# Mutating a nanobody against a Meiothermus lysozyme inhibitor domain

The surface covered by this nanobody was a stretch of beta strands and neighbouring loops, where exposed hydrophobic side chains lay among arginines and other polar groups. It belonged to a C-type lysozyme inhibitor domain-containing protein from Meiothermus. All the structures and binding effects we will look at were computed, not measured.

The target: MRVWILWVLLASFASFESLAQPADVVQRTYRCTGGVQIRAVYQNNFDRVGVVFNNQTYGPLFQVEAASGVKYSDGRASWWTKGSGASEEAFLMSERTGKILAQGCKPVR

The starting nanobody: QVQLVESGGGMVQPGGSLRLSCAASGFTLSDYYMSWVRRAPGKGPEWVSTISDGGDITYYADSVKGRFTISRDNAKNTLYLQMNSLKPEDTALYYCAREEFDSLRLEFIVYWGQGTQVTVSS

Backbone model:
């Protein structure tokens, strides 16, 4: 029943769910310092995340090496998570400027 | 219309090399991150590599690091995958993919071509 339907009218290469769409997507909302929210969409089978912050979209961000936790990056922005469950904390950073865009981000229930 | 056409596949011995090409039309390649994805017989799709829109940042699956190199020539609207030290487990149909994250739908959206077959066998 669920078919990937792109609004791309008459596109001869419309996406289908079977070739490039992993089966395991998890959405998570975070509340960060200063009361801001982030919505993260993890594509666990392919180590990707999409992040929405302040009506801006970051991603796909791809899992990269990190000293601790799990870091996702596209070389321009990064989403870095540490801990698990109730102790999970994350931040969003501009890699171009080194500026922290959001921090102290904890999952909401 | 968005089109992606892969080429350069073929049969090669283990340890050999191949260079795949992907000709893009209907969009400007330099506006998009681009990926290679492969599908081995009887298996689901496996991500291989991604390159940033300017080509300055590249990413690789662990299974191909050090052996494969993704590149792009934005003036030719073309994406490449140089595959060295090929192994039998690299046998697959290789697809060029334009990946997007759609924040309105909260989905990963892909456009891809029909693929080019790579076969590595003795």
């Amino acid at each position: 029943m669920r078919v990937w339907i792109l609004w791309v009218l008459l596109a001869s290469f419309a996406s289908f769910e079977s070739l490039a769409q992993p089966a395991d997507v998890v959405q998570r909302t975070y509340r960060c310092t200063g009361g801001v929210q982030i919505r993260a969409v993890y594509q666990n089978n392919f180590d990707r995340v999409g992040v929405v912050f302040n009506n801006q979209t970051y991603g796909p961000l791809f899992q990269v090496e990190a000293a601790s936790g799990v870091k996702y990056s596209d070389g321009r922005a990064s989403w870095w998570t540490k801990g698990s469950g109730a102790s999970e904390e994350a931040f969003l950073m501009s890699e171009r400027t080194g500026k922290i865009l959001a921090q102290g981000c904890k999952p909401v229930r | 219309q968005v089109q992606l056409v892969e080429s350069g596949g073929g049969m090669v011995q283990p340890g050999g090399s191949l260079r795949l090409s992907c000709a893009a039309s209907g969009f400007t390649l330099s506006d998009y991150y681009m990926s290679w994805v492969r599908r081995a017989p009887g298996k689901g799709p496996e991500w291989v590599s991604t390159i940033s829109d300017g080509g300055d940042i590249t990413y690789y699956a662990d299974s191909v690091k050090g052996r494969f190199t993704i590149s792009r020539d934005n003036a030719k609207n073309t994406l490449y995958l140089q595959m060295n030290s090929l192994k039998p487990e690299d046998t697959a149909l290789y697809y060029c993919a334009r990946e997007e994250f759609d924040s309105l739908r909260l989905e990963f959206i892909v456009y891809w071509g029909q693929g080019t077959q790579v076969t590595v066998s003795s």

Numbering runs sequentially along each chain, without an antibody scheme. In the starting model, the binder's CDR3 laid Phe101, Leu106 and Phe108 across the strands and paired Glu99 with target Arg48. CDR1 and CDR2 met the region around target Phe62 and Asp74, while the framework covered target Leu19 and Phe46. Each mutant was made from, and compared with, the best design so far, which I call the template.

## Ser52Thr/Glu107Gln

Ser52Thr/Glu107Gln was predicted to be tolerated, with no gain, so the template stayed. Neither original residue had a steady partner. The new CDR2 threonine grazed target Asp74, the CDR3 glutamine remained free, and the binder shifted on the surface.

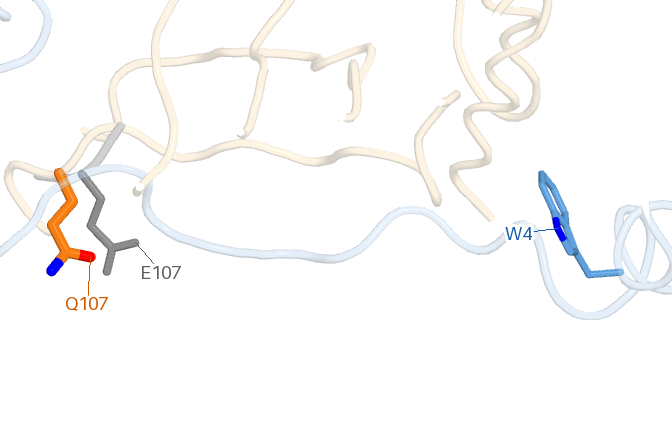
Glu107Gln near target Trp4, with the old side chain gray, the new one orange and the target blue. Here and below, any dashes link polar atoms that lie close in one sampled model; the description keeps to bonds found in a majority of the models.

## Phe108Thr/Tyr111Asn

Phe108Thr/Tyr111Asn came out far behind in the prediction. In CDR3, Phe108 had rested against target Val41, Gln43, Arg48, Val49 and Pro60, and Tyr111 against target Leu6. The mutant could not be placed reliably. Small polar side chains probably could not replace that aromatic packing, although the two mutations were not separated.

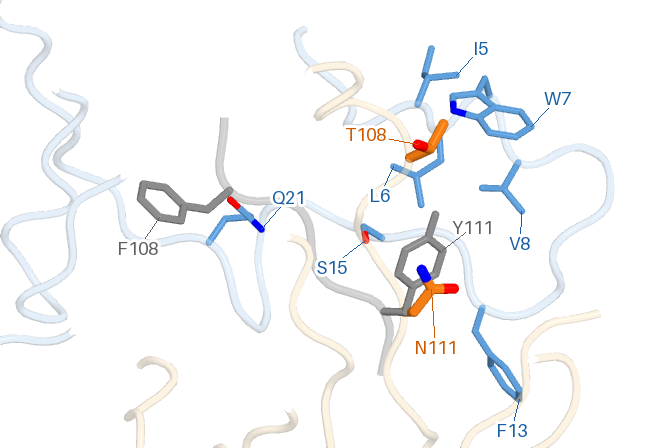
Phe108Thr/Tyr111Asn laid onto the template's pose, with target residues including Leu6, Phe13 and Gln21.

## Tyr33His/Thr50Glu

Next, Tyr33His/Thr50Glu was predicted to be damaging. CDR1's Tyr33 had leaned on target Asp74 and hydrogen-bonded to its backbone, while CDR2's Thr50 touched target Phe62. No dependable arrangement emerged for the mutant. The shorter histidine, a charge beside a nonpolar ring, or both may have been responsible.

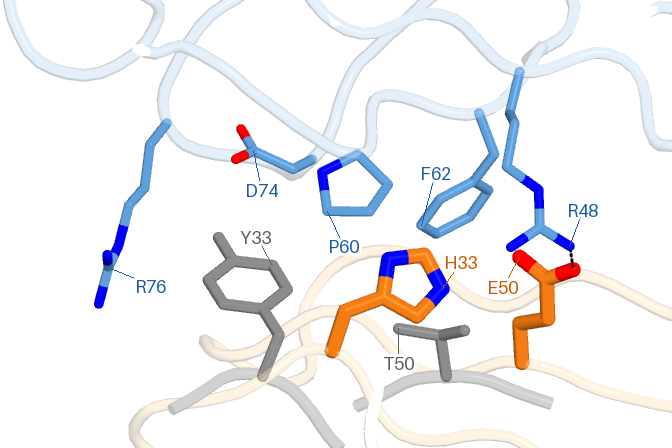
Tyr33His/Thr50Glu with target Arg48, Pro60, Phe62, Asp74 and Arg76.

## Gly54Asp

The prediction put Gly54Asp level with the template, and it was not kept. Neither residue at this CDR2 position engaged the target, which probably left room for the charge. Binder Tyr59 lost its hydrogen bond to the backbone of target Ser73 at no evident cost.

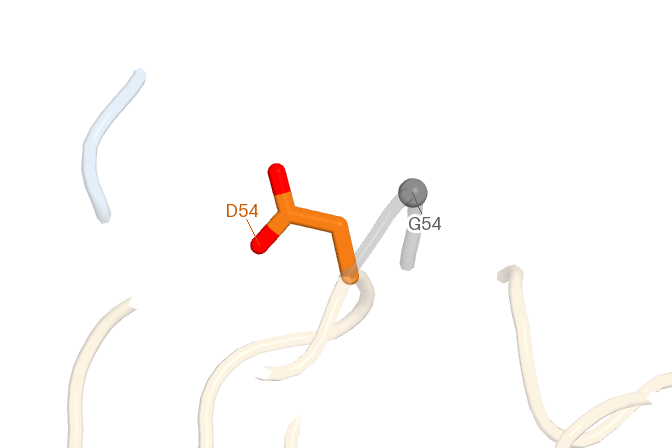
Gly54Asp, with no target residue close enough to draw.

## Arg105Asp

Arg105Asp was predicted to be severely damaging. This CDR3 arginine had made no persistent contact, yet the mutant had no trustworthy placement, so the contacts do not explain the result. Reversing the charge may have altered the loop's shape or its longer-range electrostatics.

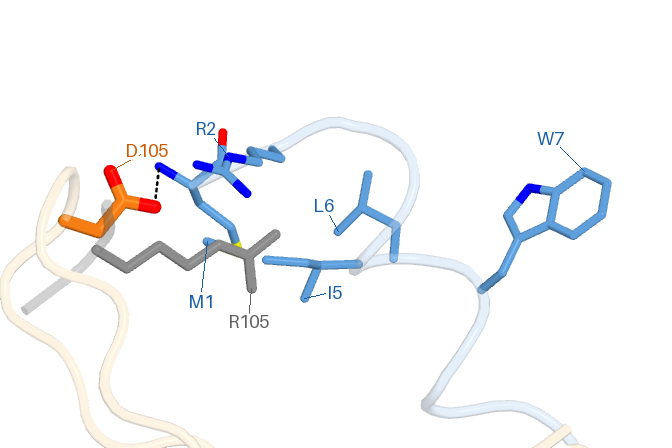
Arg105Asp with target Met1, Arg2, Ile5, Leu6 and Trp7.

## Tyr59Lys/Phe108Leu

With Tyr59Lys/Phe108Leu, the design fell far behind in the prediction. Tyr59 in CDR2 had covered target Phe62 and Val64 and hydrogen-bonded to the target's Ser73 backbone, while binder Phe108 lay on the strands. The mutant's position was left uncertain. Removing rings from two parts of the interface plausibly cost too much packing, but neither mutation can be blamed alone.

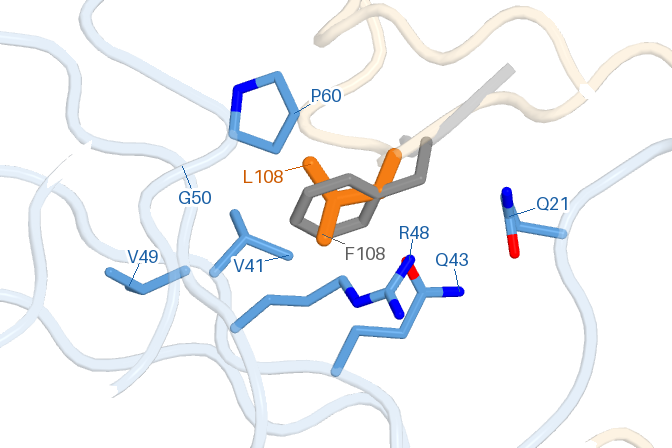
Phe108Leu among target residues including Val41, Gln43, Arg48 and Pro60.

## Glu107Pro

Glu107Pro came out behind in the prediction. The glutamate had no steady target contact to lose, and the mutant gave no reliable complex to inspect. Proline restricts the backbone, so it may have distorted CDR3 between the contacting residues Leu106 and Phe108.

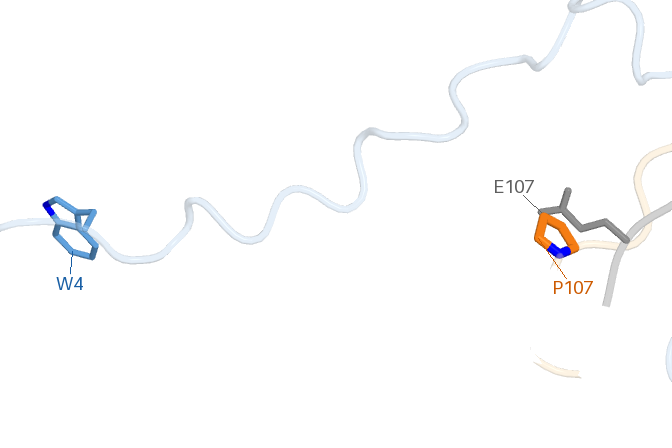
Glu107Pro near target Trp4.

## Thr50Ser

Thr50Ser was tolerated in the prediction but did not replace the template. The smaller CDR2 side chain still touched target Phe62 and added a hydrogen bond to target Arg48, while binder Phe101 left target Pro60. Gain and loss may have cancelled.

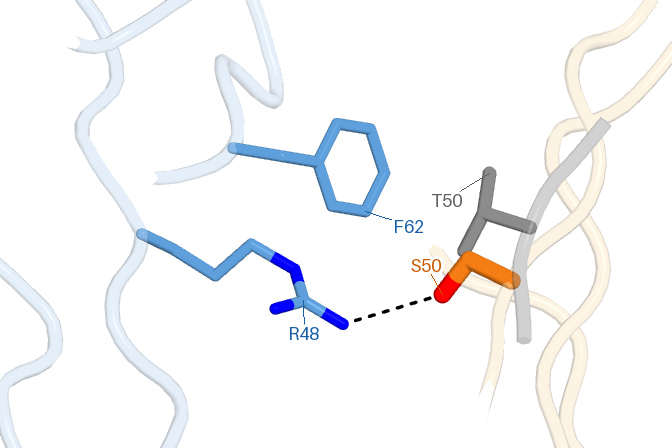
Thr50Ser with target Arg48 and Phe62.

## Val110Leu

The prediction rated Val110Leu as damaging. This CDR3 valine had only brushed target Ser15, whereas the longer leucine reached target Leu19. However, framework Trp47 lost contact with target Arg48, which may have outweighed the new hydrophobic contact.

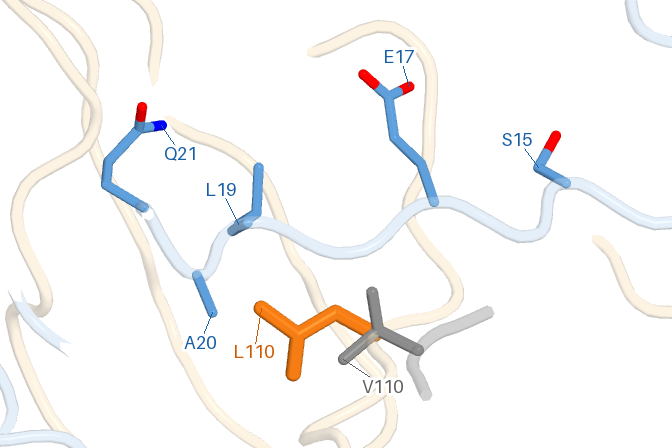
Val110Leu with target Ser15, Glu17, Leu19, Ala20 and Gln21.

## Leu104Ser/Val110Tyr

Leu104Ser/Val110Tyr came out far ahead in the prediction and became the template. CDR3 position 104 had no steady partner before or after. Tyr110, in contrast, lay against both Leu19 and Phe46 of the target, a hydrophobic patch suited to a broad ring.

Elsewhere, the backbone of binder Leu106 gained a hydrogen bond to target Gln27. Binder Tyr33 left target Asp74 and, with Glu99, took over from Phe101 against target Pro60. The contacts suggest a role for the tyrosine, but this pair did not isolate it, and removing an exposed leucine could also have helped.

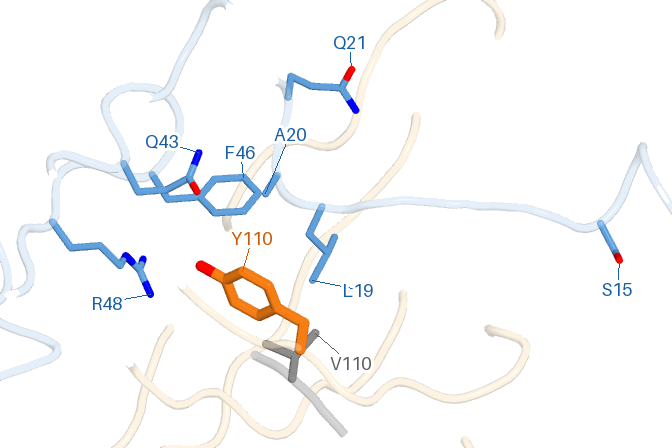
Val110Tyr with target residues including Leu19, Gln43, Phe46 and Arg48.

## Ile57Phe

On the new template, Ile57Phe was predicted to be tolerated, without benefit, and was not retained. The CDR2 ring settled against target Asp74 and Gly75, which isoleucine had only skimmed, and binder Tyr33 and Tyr59 also gained contacts with that aspartate. A polar loop probably offered little reward for more hydrophobic bulk.

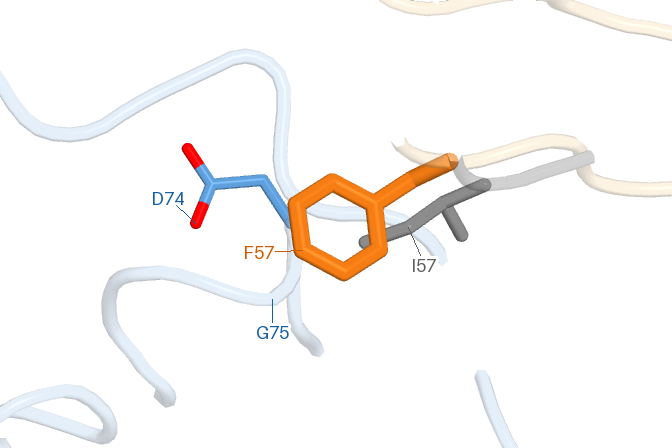
Ile57Phe beside target Asp74 and Gly75.

## Glu99Thr

Glu99Thr was strongly damaging in the prediction. The CDR3 glutamate had formed a salt bridge with target Arg48 and lain against target Pro60. Threonine, short and neutral, hardly reached either. The binder moved and its Trp47 also lost the arginine, suggesting that the charge pair helped organize the surrounding packing.

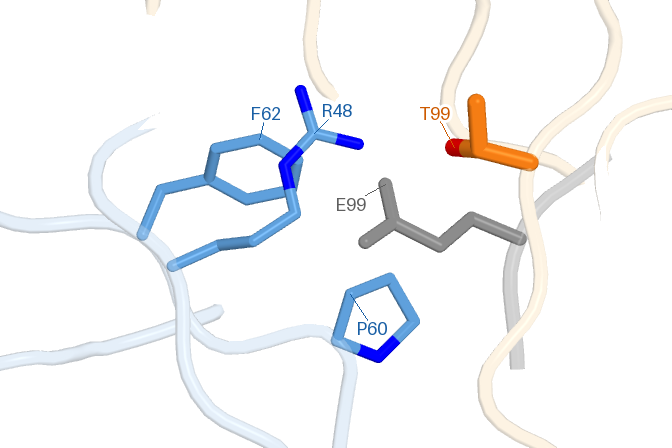
Glu99Thr with target Arg48, Pro60 and Phe62.

## Ile57Phe/Tyr110Phe

Ile57Phe/Tyr110Phe finished behind the template in the prediction. Binder Phe57 again met target Asp74 and Gly75, but Phe110 gave up target Leu19 and Phe46 for glancing contacts with target Ser15, Phe16 and Arg48. Because Ile57Phe alone had been neutral, the missing hydroxyl was the likely cause. It may have helped hold the ring in place.

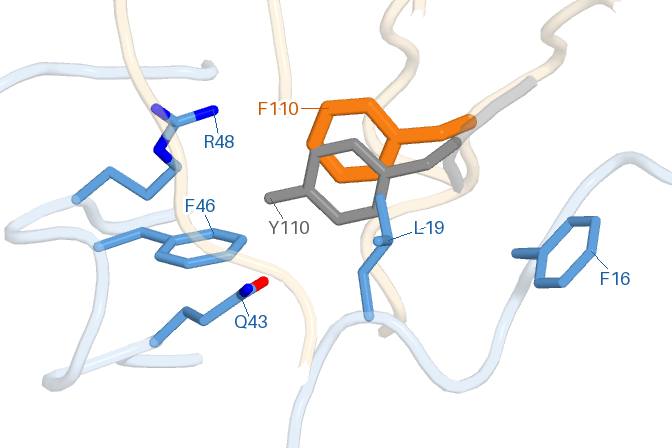
Tyr110Phe with target Phe16, Leu19, Gln43, Phe46 and Arg48.

## Ser52Thr

Ser52Thr, now on its own, was predicted to be advantageous, and it joined Leu104Ser/Val110Tyr in the template. Where serine had no steady contact, threonine just touched target Asp74. Binder Tyr33 and Tyr59 both closed onto that aspartate, Tyr33 with a hydrogen bond, so the added methyl may have worked by positioning its neighbours. The earlier mutant containing Ser52Thr had shown no gain, but it differed both in its template and in carrying Glu107Gln.

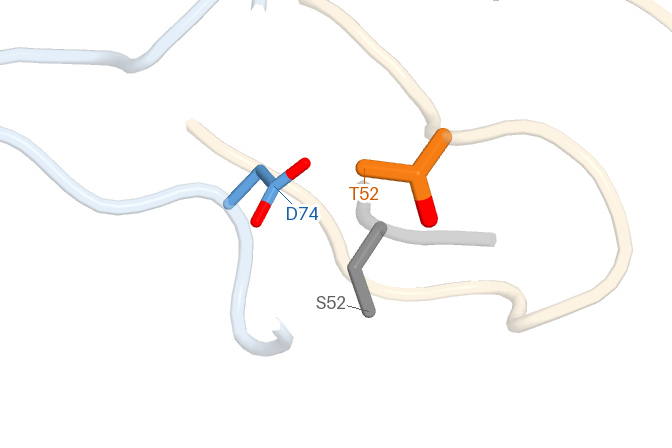
Ser52Thr beside target Asp74.

## Ser35Gln

Ser35Gln came out behind in the prediction. The CDR1 serine had scarcely reached target Arg48, whereas glutamine hydrogen-bonded to it, as did binder Thr50. Meanwhile, binder Tyr110 lost the hydrogen bond and packing that it made with target Gln43 in this template. The new bonds apparently did not repay that loss.

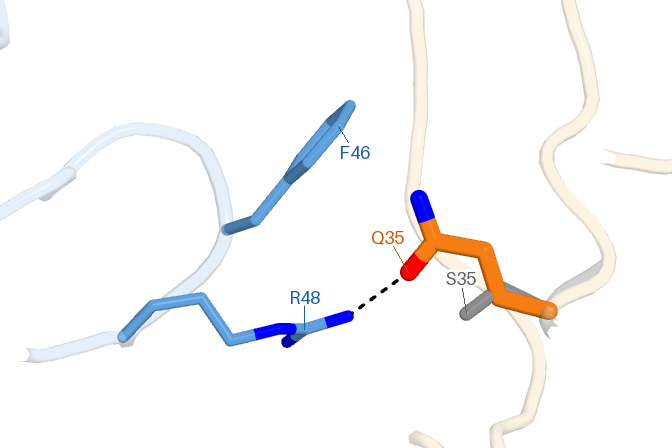
Ser35Gln with target Phe46 and Arg48.

## Phe108Tyr

Phe108Tyr was predicted to be highly damaging. The CDR3 tyrosine hydrogen-bonded to the backbone of target Val41 and Gly50 and stayed against target Gln43 and Pro60, but the ring's packing with target Val41, Arg48 and Val49 disappeared. The binder shifted, drawing framework Val37 and Pro45 off target Phe46. The site was probably too snug to accept a hydroxyl without rearranging.

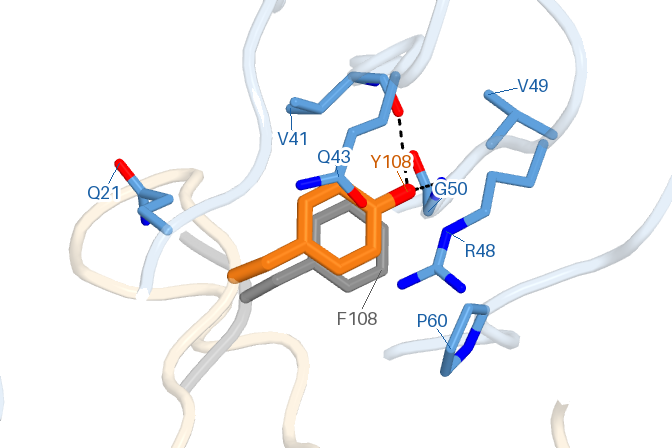
Phe108Tyr among target residues including Val41, Gln43, Gly50 and Pro60.

## Arg105Asn/Tyr110Leu

The prediction placed Arg105Asn/Tyr110Leu far behind. In CDR3, Asn105 lightly touched target Gln27, where arginine had had no steady partner. Leu110 lost the tyrosine's hold on target Leu19 and Gln43 and only grazed target Phe46 and Arg48. As the binder moved, its Trp47 and Glu99 lost packing against that arginine. Loss of the tyrosine seems a likely cause, though position 105 had also been sensitive.

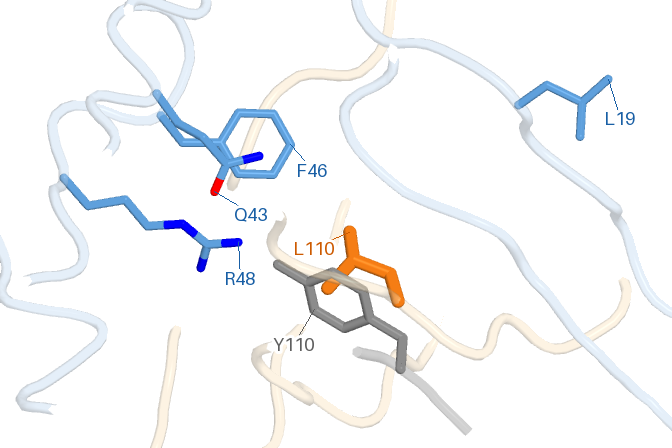
Tyr110Leu with target Leu19, Gln43, Phe46 and Arg48.

## Phe101Met

Phe101Met was predicted to be damaging. Methionine kept this CDR3 position's contacts with target Val41, Gly50 and Thr57, but not with target Val51 and Val52. The complex shifted, and binder Ser103 lost its hydrogen bond and packing with target Thr57. A slim, flexible chain presumably covered the strands less well than a flat ring.

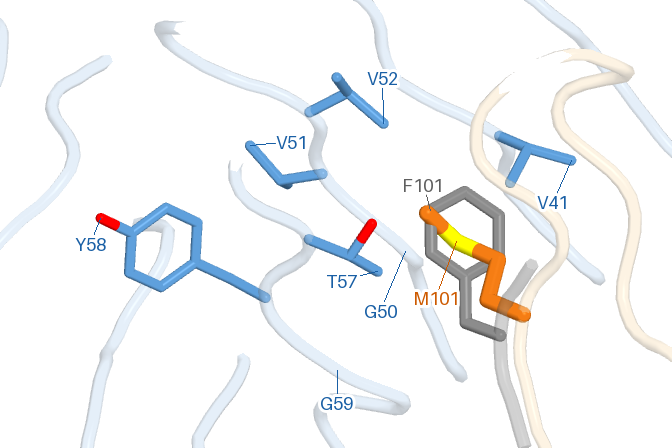
Phe101Met with target residues including Val41, Gly50, Val51, Val52 and Thr57.

## Tyr110Glu

Tyr110Glu came out far behind in the prediction. The glutamate formed a salt bridge with target Arg48 but abandoned target Leu19, Gln43 and Phe46. The binder was displaced, and its Trp47 and Glu99 lost packing against the arginine. Another acid for an already paired charge seemed a poor exchange for the ring.

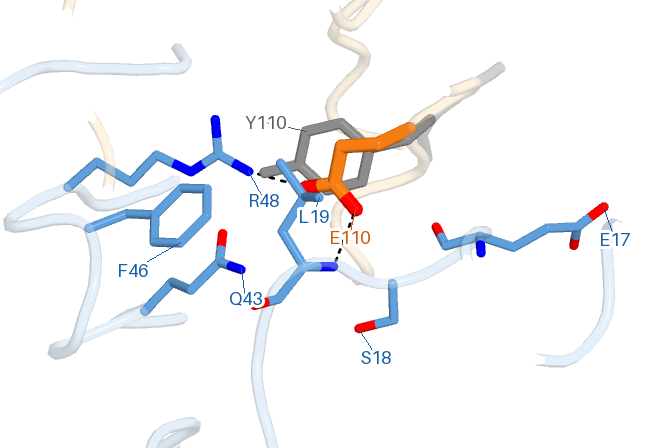
Tyr110Glu with target residues including Leu19, Gln43, Phe46 and Arg48.

## Ser52Thr/Leu104Ser/Val110Tyr

The best design overall carried Ser52Thr/Leu104Ser/Val110Tyr. It came out far ahead of the starting nanobody in the prediction, with a confidently modelled interface.

Its sequence: QVQLVESGGGMVQPGGSLRLSCAASGFTLSDYYMSWVRRAPGKGPEWVSTITDGGDITYYADSVKGRFTISRDNAKNTLYLQMNSLKPEDTALYYCAREEFDSSRLEFIYYWGQGTQVTVSS

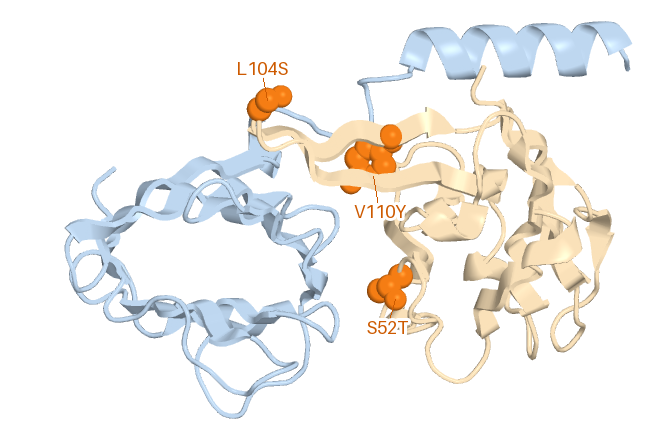
The whole final complex, with the target pale blue, the binder pale orange and the side chains of Ser52Thr/Leu104Ser/Val110Tyr as orange spheres.

So what did this target want from a binder? In CDR3, the predictions favored phenylalanines at 101 and 108 over the strands around target Val41, a glutamate at 99 to pair with target Arg48, and a tyrosine at 110 to cover target Leu19 and Phe46 while hydrogen-bonding to target Gln43. Framework Val37, Pro45, Trp47 and Trp112 shared that hydrophobic patch, though they were never varied.

In CDR1 and CDR2, the favored design kept Tyr33 and Tyr59 against target Phe62 and Asp74, apparently helped by a threonine at 52, and paired Asp53 with target Arg76. Binder positions 50, 54 and 57 accepted serine, aspartate and phenylalanine, respectively, without benefit.

The predictions disfavored replacing the aromatics at 101, 108 and 110, even by adding a hydroxyl at 108 or removing one at 110. They also went against breaking the Glu99 salt bridge, and against aspartate at 105 or proline at 107, although neither position steadily touched the target. New hydrogen bonds or salt bridges brought no predicted gain when they came at the expense of existing packing.